Student: The target is a PqqD family protein from Streptomyces: MPLLQLTERTAFDPADGAGILLGGSQGDYFELNPVATLMLQAALRYDTAEEAVSHLRERIDASEDTLREGLADLTAQLAEKRLAEPGRTPTSSS

The starting antibody Fv is: VH: QVQLVQSGAEVKKPGASVKVSCKAFGYTFTHHIIHWVRQAPGQGLEWVGWIDALFRETNYAQKFQGRVTMTRDTSISTAYMELSRLRSDDTAVYYCARGNSMTNGLDIWGQGTMVTVSS VL: DIQMTQSPSSVSASVGDRVTIACRASESVDIRLNWYQQRPGKAPQLLIYAARFLESGVPSRFSGSGSGTDFTLTINSLQPEDFATYYCQQHYNEPLTFGGGTKLEIK

Co-folded model of the target and the binder:
């Protein structure tokens, strides 16, 4: 079960470098910047923040703490807009 | 509430440098890009550049390349723009603005910092 | 650099009128086109992103359309607070560039 799951009627297209996110209750359109695209891809793929951060560190030259903060912020923003929900609660026990 | 608060007005002589600060409140500073946009008196908007607070990357408009430096301090959620070798045609209001990571719109703007360059 | 040309440079209109502002890009910017409103003495505010999507909190009397090189901002049933300068802005290529602005004045 991944860190995030898209809500019903929300679609994500990771297109070349700029992911497109469509839907939610309001029919919204978003074009994610490259960083947010990578973070969402990781959050939709991996079960834990540790796994997602490990993957992101292979592609992004940033500290683990920085990447964890970015993932947490993305999660909060998507949840606030009702575009995604946490796949587990709590996400980490390491 | 989400806001950007900029440092106060500056008066400088030609050849000097100015450093404008932009402090973010109410959102995760490293998740969004900070753009700098200026507006000369009675004129339109001109993009100066952006800084990615997360990756420490910058991009400057060519006309400012070599004269502008954008930095940030994530511990205090603050971005900076320093413009050197000032000329009278650098007189403008300098805005910082948040580039929203999901819309690419400049959705939150600072109040602006007037920089006046005069001899 | 992508040049953004707005027309008209100014327009006079009355409360209740419908106004359309045009923005043309010198080359295709796809839908990577934003619109901003700037009231006198204030910072700009985002109205429209991705050519046609309203920013949160923007009244539904504002709408945007277009793709490629030709874009329009339409304001239906003008209100007193709509008298301002409007800018288009592309983010397809760097440097990001703004149109020259359209000043909307009360008639």
């Amino acid at each position: 079960m991944p860190l995030l799951q898209l809500t019903e009627r929300t679609a994500f297209d990771p297109a070349d470098g700029a992911g497109i996110l469509l839907g939610g209750s309001q029919g919204d359109y978003f074009e994610l910047n490259p960083v947010a695209t990578l973070m969402l891809q990781a959050a939709l793929r991996y079960d834990t923040a540790e796994e997602a951060v490990s993957h992101l560190r292979e592609r992004i030259d940033a500290s683990e703490d920085t990447l964890r903060e970015g993932l947490a912020d993305l999660t909060a923003q998507l949840a606030e807009k009702r575009l995604a929900e946490p796949g587990r609660t709590p996400t980490s026990s390491s | 509430q989400v806001q950007l608060v900029q440092s106060g007005a500056e008066v400088k002589k030609p050849g000097a440098s100015v450093k404008v600060s932009c402090k973010a409140f109410g959102y995760t500073f490293t998740h969004h890009i900070i753009h700098w946009v200026r507006q000369a008196p009675g004129q339109g908007l001109e993009w100066v550049g952006w800084i990615d607070a997360l990756f420490r990357e910058t991009n400057y408009a060519q006309k400012f390349q070599g004269r502008v430096t954008m930095t940030r301090d994530t511990s205090i959620s603050t971005a900076y723009m320093e413009l050197s070798r000032l000329r009278s045609d650098d007189t403008a209001v300098y805005y910082c603005a948040r580039g929203n990571s999901m819309t690419n719109g400049l959705d939150i703007w600072g109040q602006g910092t007037m920089v006046t360059v005069s001899s | 650099d992508i040049q953004m040309t707005q027309s008209p440079s100014s327009v006079s209109a009355s409360v209740g009128d419908r106004v359309t502002i045009a923005c043309r890009a010198s080359e295709s910017v796809d839908i990577r086109l934003n619109w901003y409103q700037q009231r006198p003495g204030k910072a700009p505010q985002l109205l429209i992103y991705a050519a046609r999507f309203l920013e949160s909190g923007v009244p539904s009397r504002f709408s945007g359309s277009g793709s490629g090189t030709d874009f329009t901002l339409t304001i239906n049933s003008l209100q007193p607070e709509d008298f301002a300068t409007y800018y288009c802005q592309q983010h397809y290529n760097e440097p990001l560039t703004f149109g020259g602005g359209t000043k909307l004045e009360i008639k």

Where do they meet?

Tutor: H: and L: mark the heavy and light chains, each numbered sequentially; unprefixed residues are the target's. CDR-H3 hydrogen-bonds to the backbone of strand residue E31 and loop residue N33, while the light chain surrounds Y29. CDR-H1 meets D73 and Q77, and CDR-H2 lies against V35, I60 and T66. All structures and binding effects here are computed, not measured.

Student: What do H:L54G and H:M102F do together?

Tutor: They are expected to hurt. Originally H:L54 touches T66, and H:M102 nestles among F30, L32, L78 and K81. The variant has no reliable pose, so neither substitution can be singled out.

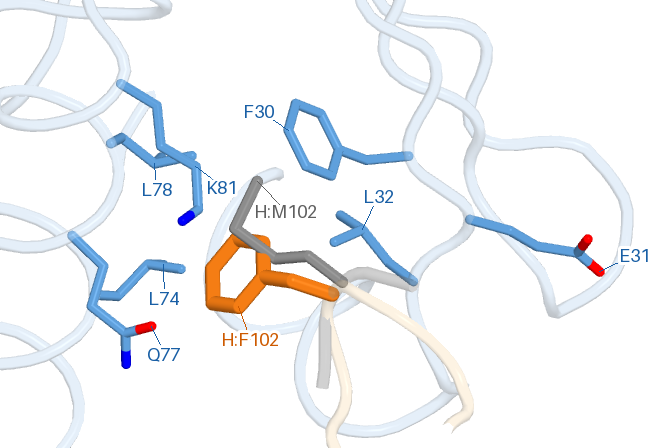
H:M102F near F30, L32 and L78, with the old side chain gray, the new one orange and target residues blue. In every panel, a dashed line is a polar contact in that particular model; the text counts only contacts that most of the models share.

Student: And H:S101A, in CDR-H3?

Tutor: The score is essentially unchanged, so serine stays. Alanine keeps the backbone hydrogen bond to N33, which needs no side-chain hydroxyl.

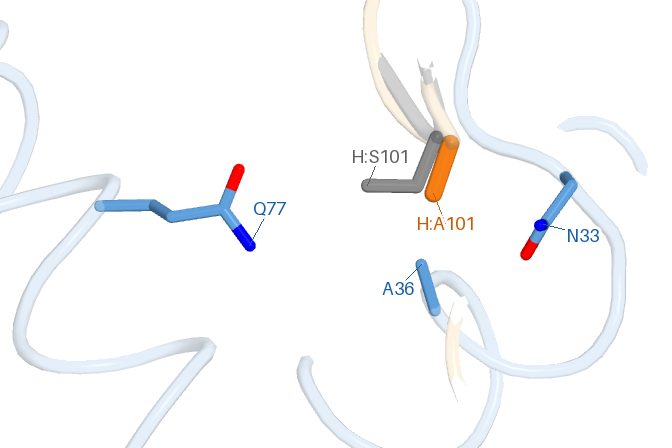
H:S101A beside N33, A36 and Q77.

Student: What about H:F55I with L:H91N?

Tutor: That variant is inferior to the start by the score. H:F55 rests on hydrophobic V35, I60 and A62, while L:H91 in CDR-L3 only grazes E31. The new contacts are too uncertain to explain the result.

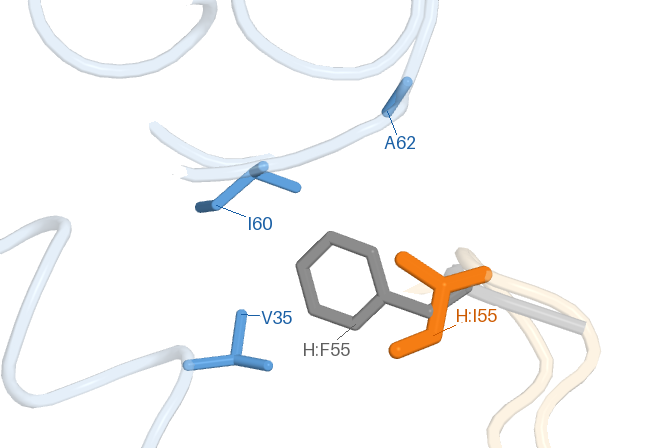
H:F55I laid onto the earlier pose, near V35, I60 and A62.

Student: How does H:S101E fare with H:N104P?

Tutor: The pair is expected to hurt. Both original residues hydrogen-bond to target backbone, at N33 and E31 respectively. Proline cannot donate a hydrogen bond and may distort the loop, though no dependable pose supports that inference.

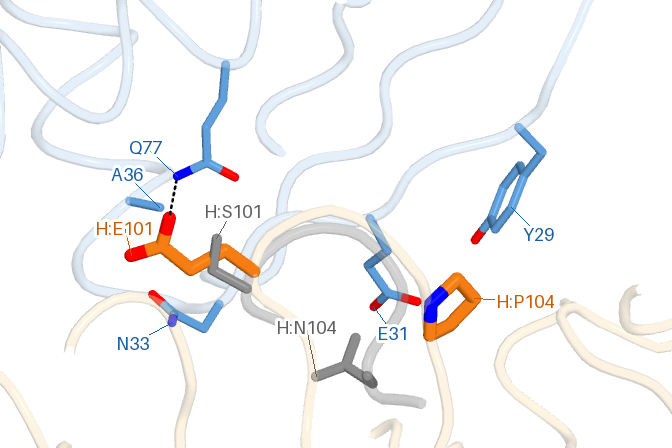
H:S101E and H:N104P near E31, N33 and Q77.

Student: And H:S101V with L:Y49M?

Tutor: By the score it is inferior, so the start remains the best design so far. Methionine lacks the hydroxyl that framework residue L:Y49 can offer Y29's backbone, but this variant cannot be placed reliably, and valine may also contribute.

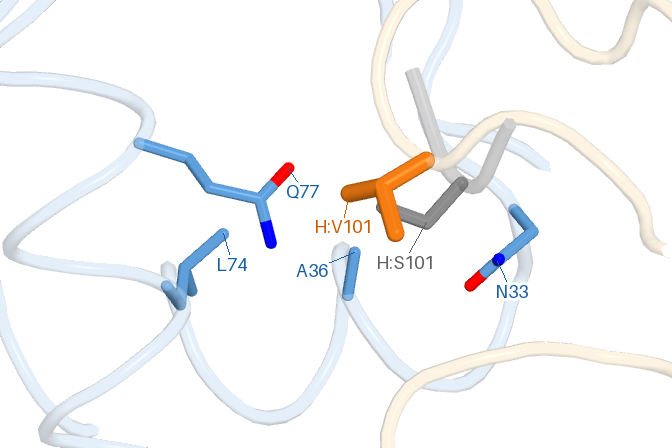
H:S101V beside N33, A36 and Q77.

Student: What happens with H:T30S and H:H31F in CDR-H1?

Tutor: They are expected to help, and both carry forward. H:H31 hydrogen-bonds to D73 and Q77; phenylalanine gives that up, keeps touching D73 and L74, and adds V35, A36, M39 and G70. H:30 only brushes the target either way. Burying a ring against these largely nonpolar helical surfaces plausibly explains the gain, although neither substitution is isolated.

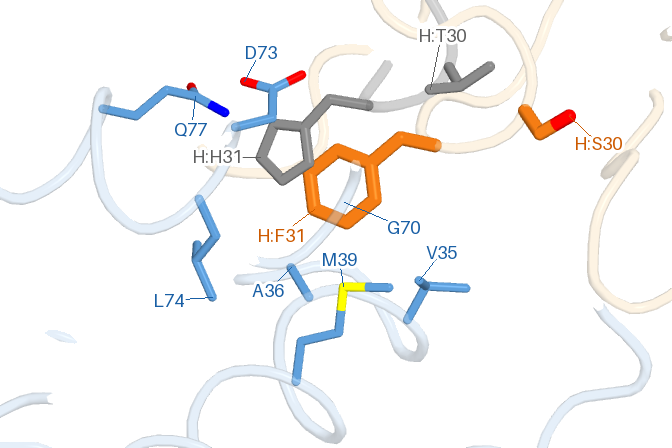
H:H31F and H:T30S with V35, M39, D73 and L74.

Student: From there, what about H:F31W with H:H32D?

Tutor: It scores about level with the best design so far and is not kept. Tryptophan retains V35, M39 and G70 but trades A36, D73 and L74 for T66 and E69. Aspartate loses histidine's faint contact with D73 and Q77, and L:F53 leaves D28. The larger ring seems to be accommodated.

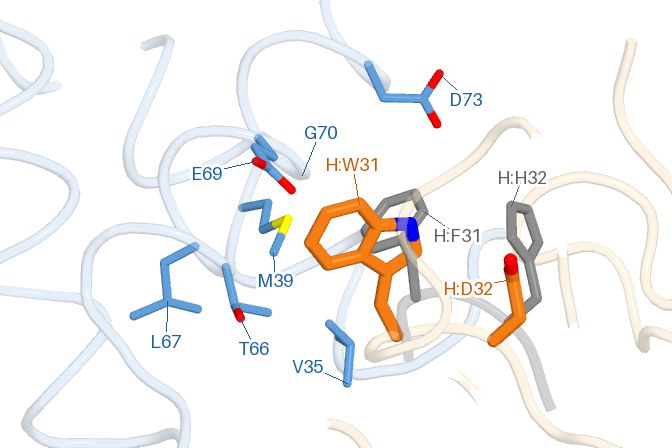
H:F31W and H:H32D near V35, M39, T66 and D73.

Student: And H:F55L alone?

Tutor: Leucine is superior by the score and is kept. Phenylalanine at this stage contacts P34, V35 and L38; leucine retains just V35. A smaller hydrophobic side chain may fit more comfortably, but the contacts alone don't explain the gain.

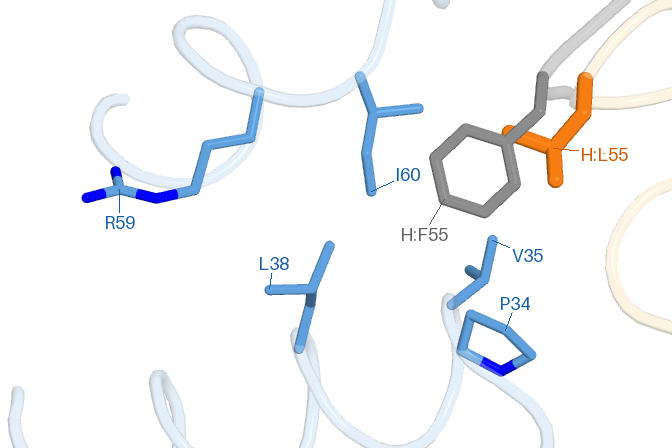
H:F55L beside P34, V35 and L38.

Student: What comes of combining H:H32Y, H:A53S and H:S101E?

Tutor: The combination is expected to help and becomes the best design so far. Tyrosine preserves the hydrogen bond to D73, lies against that residue and also bonds to Q77. Glutamate keeps the N33 backbone bond, touches A36 and bonds to Q77, but brings its negative charge near D73. H:53 has no stable contact either way, and H:F31 loses A36 and L74. The new polar contacts may outweigh those costs, though credit cannot be divided.

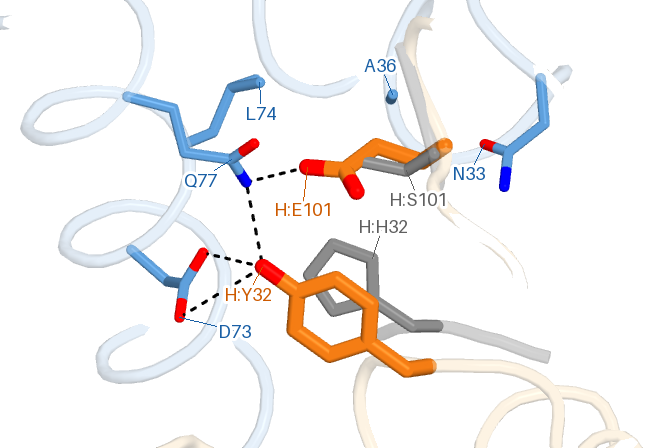
H:S101E and H:H32Y with N33, A36, D73 and Q77.

Student: What about L:F53V in CDR-L2?

Tutor: It is expected to hurt badly. Phenylalanine covers D28 and Y29, whereas valine hardly reaches D28. L:Y49 and L:A50 also lose their contacts with Y29, suggesting that the ring supports this whole patch.

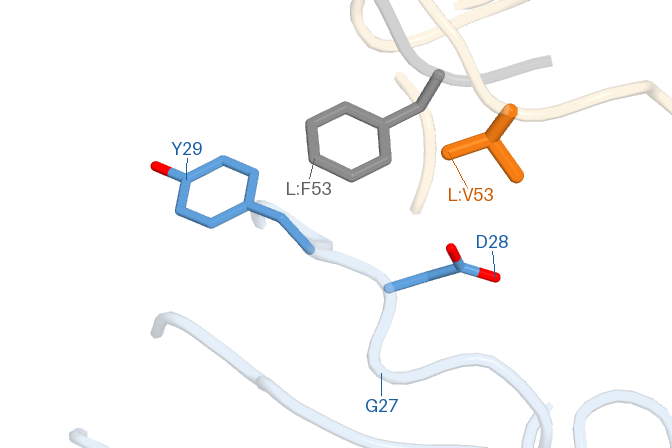
L:F53V beside G27, D28 and Y29.

Student: And H:L54G, this time alone?

Tutor: By the score it is superior, and it carries forward. Leucine's contact with V35 gives way to a bond between the glycine and D61 backbones, and the pose shifts. H:F31 gains V35, T66 and a backbone hydrogen bond to N33, while H:Y32 loses D73 and H:T28 loses E69. Glycine probably lets CDR-H2 approach the D61 loop. Its earlier result could reflect H:M102F or the different background.

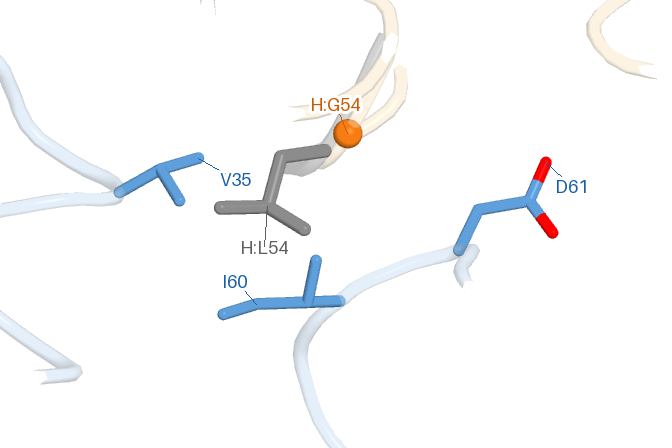
H:L54G near V35, I60 and D61, with the old binder laid onto the new pose.

Student: How do H:G54R and L:R32Y fare?

Tutor: They are far inferior by the score. They replace the glycine bonded to D61 and the CDR-L1 arginine that forms a salt bridge with E31. Crowding or lost charge pairing could be responsible, but no trustworthy pose emerges.

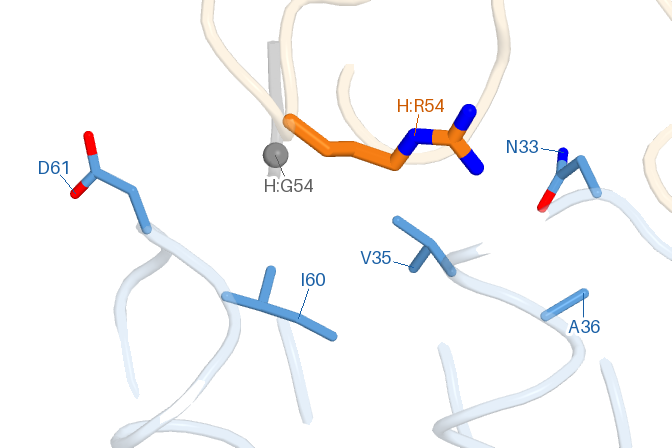
H:G54R near V35, I60 and D61.

Student: And H:S30N with H:S53R?

Tutor: These are expected to hurt greatly. H:S30 now hydrogen-bonds to D61's backbone; asparagine bonds to E69 instead. H:S53 skims D61, while arginine finds no lasting partner. The salt bridge from framework H:R72 to D61 disappears, as does H:F31's bond to N33. New contacts at Q77 and L78 apparently cannot compensate, and H:E101 again approaches the like-charged D73.

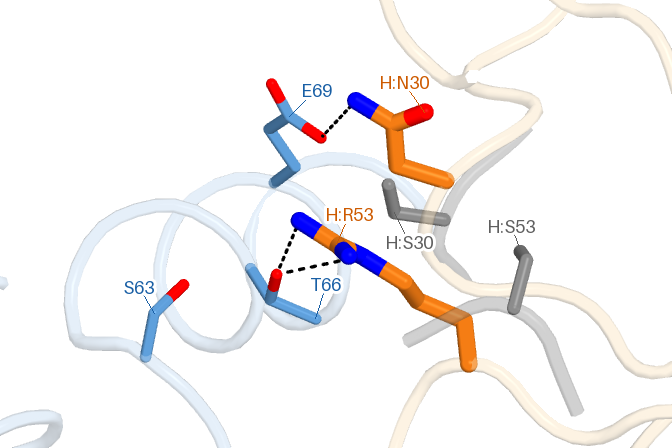
H:S30N and H:S53R near S63, T66 and E69, with the old binder laid onto the new pose.

Student: What about H:M102I with H:N104T?

Tutor: The variant is inferior by the score. Isoleucine preserves methionine's contacts with F30, L32 and K81 and its backbone bond to E31. Threonine touches E31 but loses asparagine's hydrogen bond to that backbone. This loss is a plausible cause, although isoleucine's branched shape could also matter.

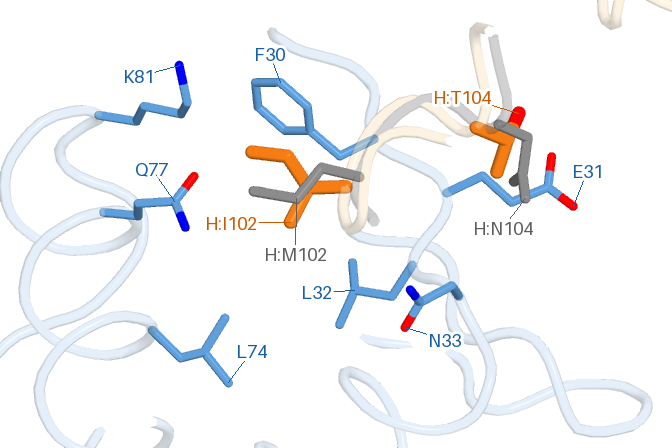
H:M102I and H:N104T with F30, E31, L32 and K81.

Student: And H:S53A with H:E101S, restoring the starting residues?

Tutor: Together they are expected to help, and both stay. H:53 still skims D61, and serine keeps the N33 backbone bond while giving up glutamate's bond to Q77. The contacts offer no clear explanation, but the result shows that substitutions from a favorable combination need not remain useful.

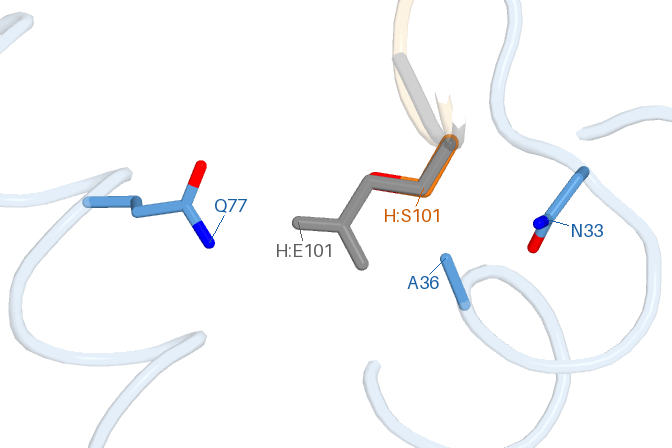
H:E101S beside N33, A36 and Q77.

Student: Which design is best overall?

Tutor: That last variant: VH: QVQLVQSGAEVKKPGASVKVSCKAFGYTFSFYIIHWVRQAPGQGLEWVGWIDAGLRETNYAQKFQGRVTMTRDTSISTAYMELSRLRSDDTAVYYCARGNSMTNGLDIWGQGTMVTVSS VL: DIQMTQSPSSVSASVGDRVTIACRASESVDIRLNWYQQRPGKAPQLLIYAARFLESGVPSRFSGSGSGTDFTLTINSLQPEDFATYYCQQHYNEPLTFGGGTKLEIK

It carries H:T30S, H:H31F, H:H32Y, H:L54G and H:F55L. It is far superior to the start by the score, with a confidently predicted interface.

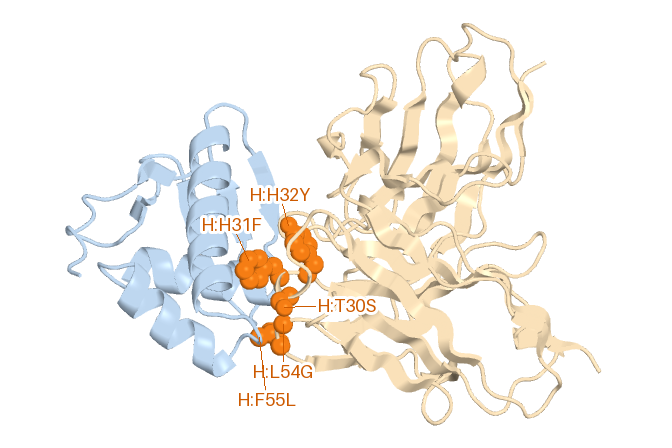
The final complex, with the target pale blue, the binder pale orange and side chains that differ from the start as orange spheres.

Student: So what does this target want from a binder?

Tutor: The predictions favor an aromatic ring at L:53 against Y29, glycine at H:54 beside D61's backbone, and leucine over phenylalanine at H:55 by V35. Single substitutions support each of these.

Less directly, they favor phenylalanine at H:31 against V35 and M39, serine at H:30 and arginines at H:56 and H:72 around D61, and arginine at L:32 opposite E31. In CDR-H3, they favor a small residue at H:101 bonded to N33, methionine at H:102 against F30 and L32, and asparagine at H:104 for E31's backbone.

They argue against shrinking L:F53 to valine, and against combinations that put arginine at H:53 or H:54, remove the charge facing E31, or replace H:N104 with proline or threonine.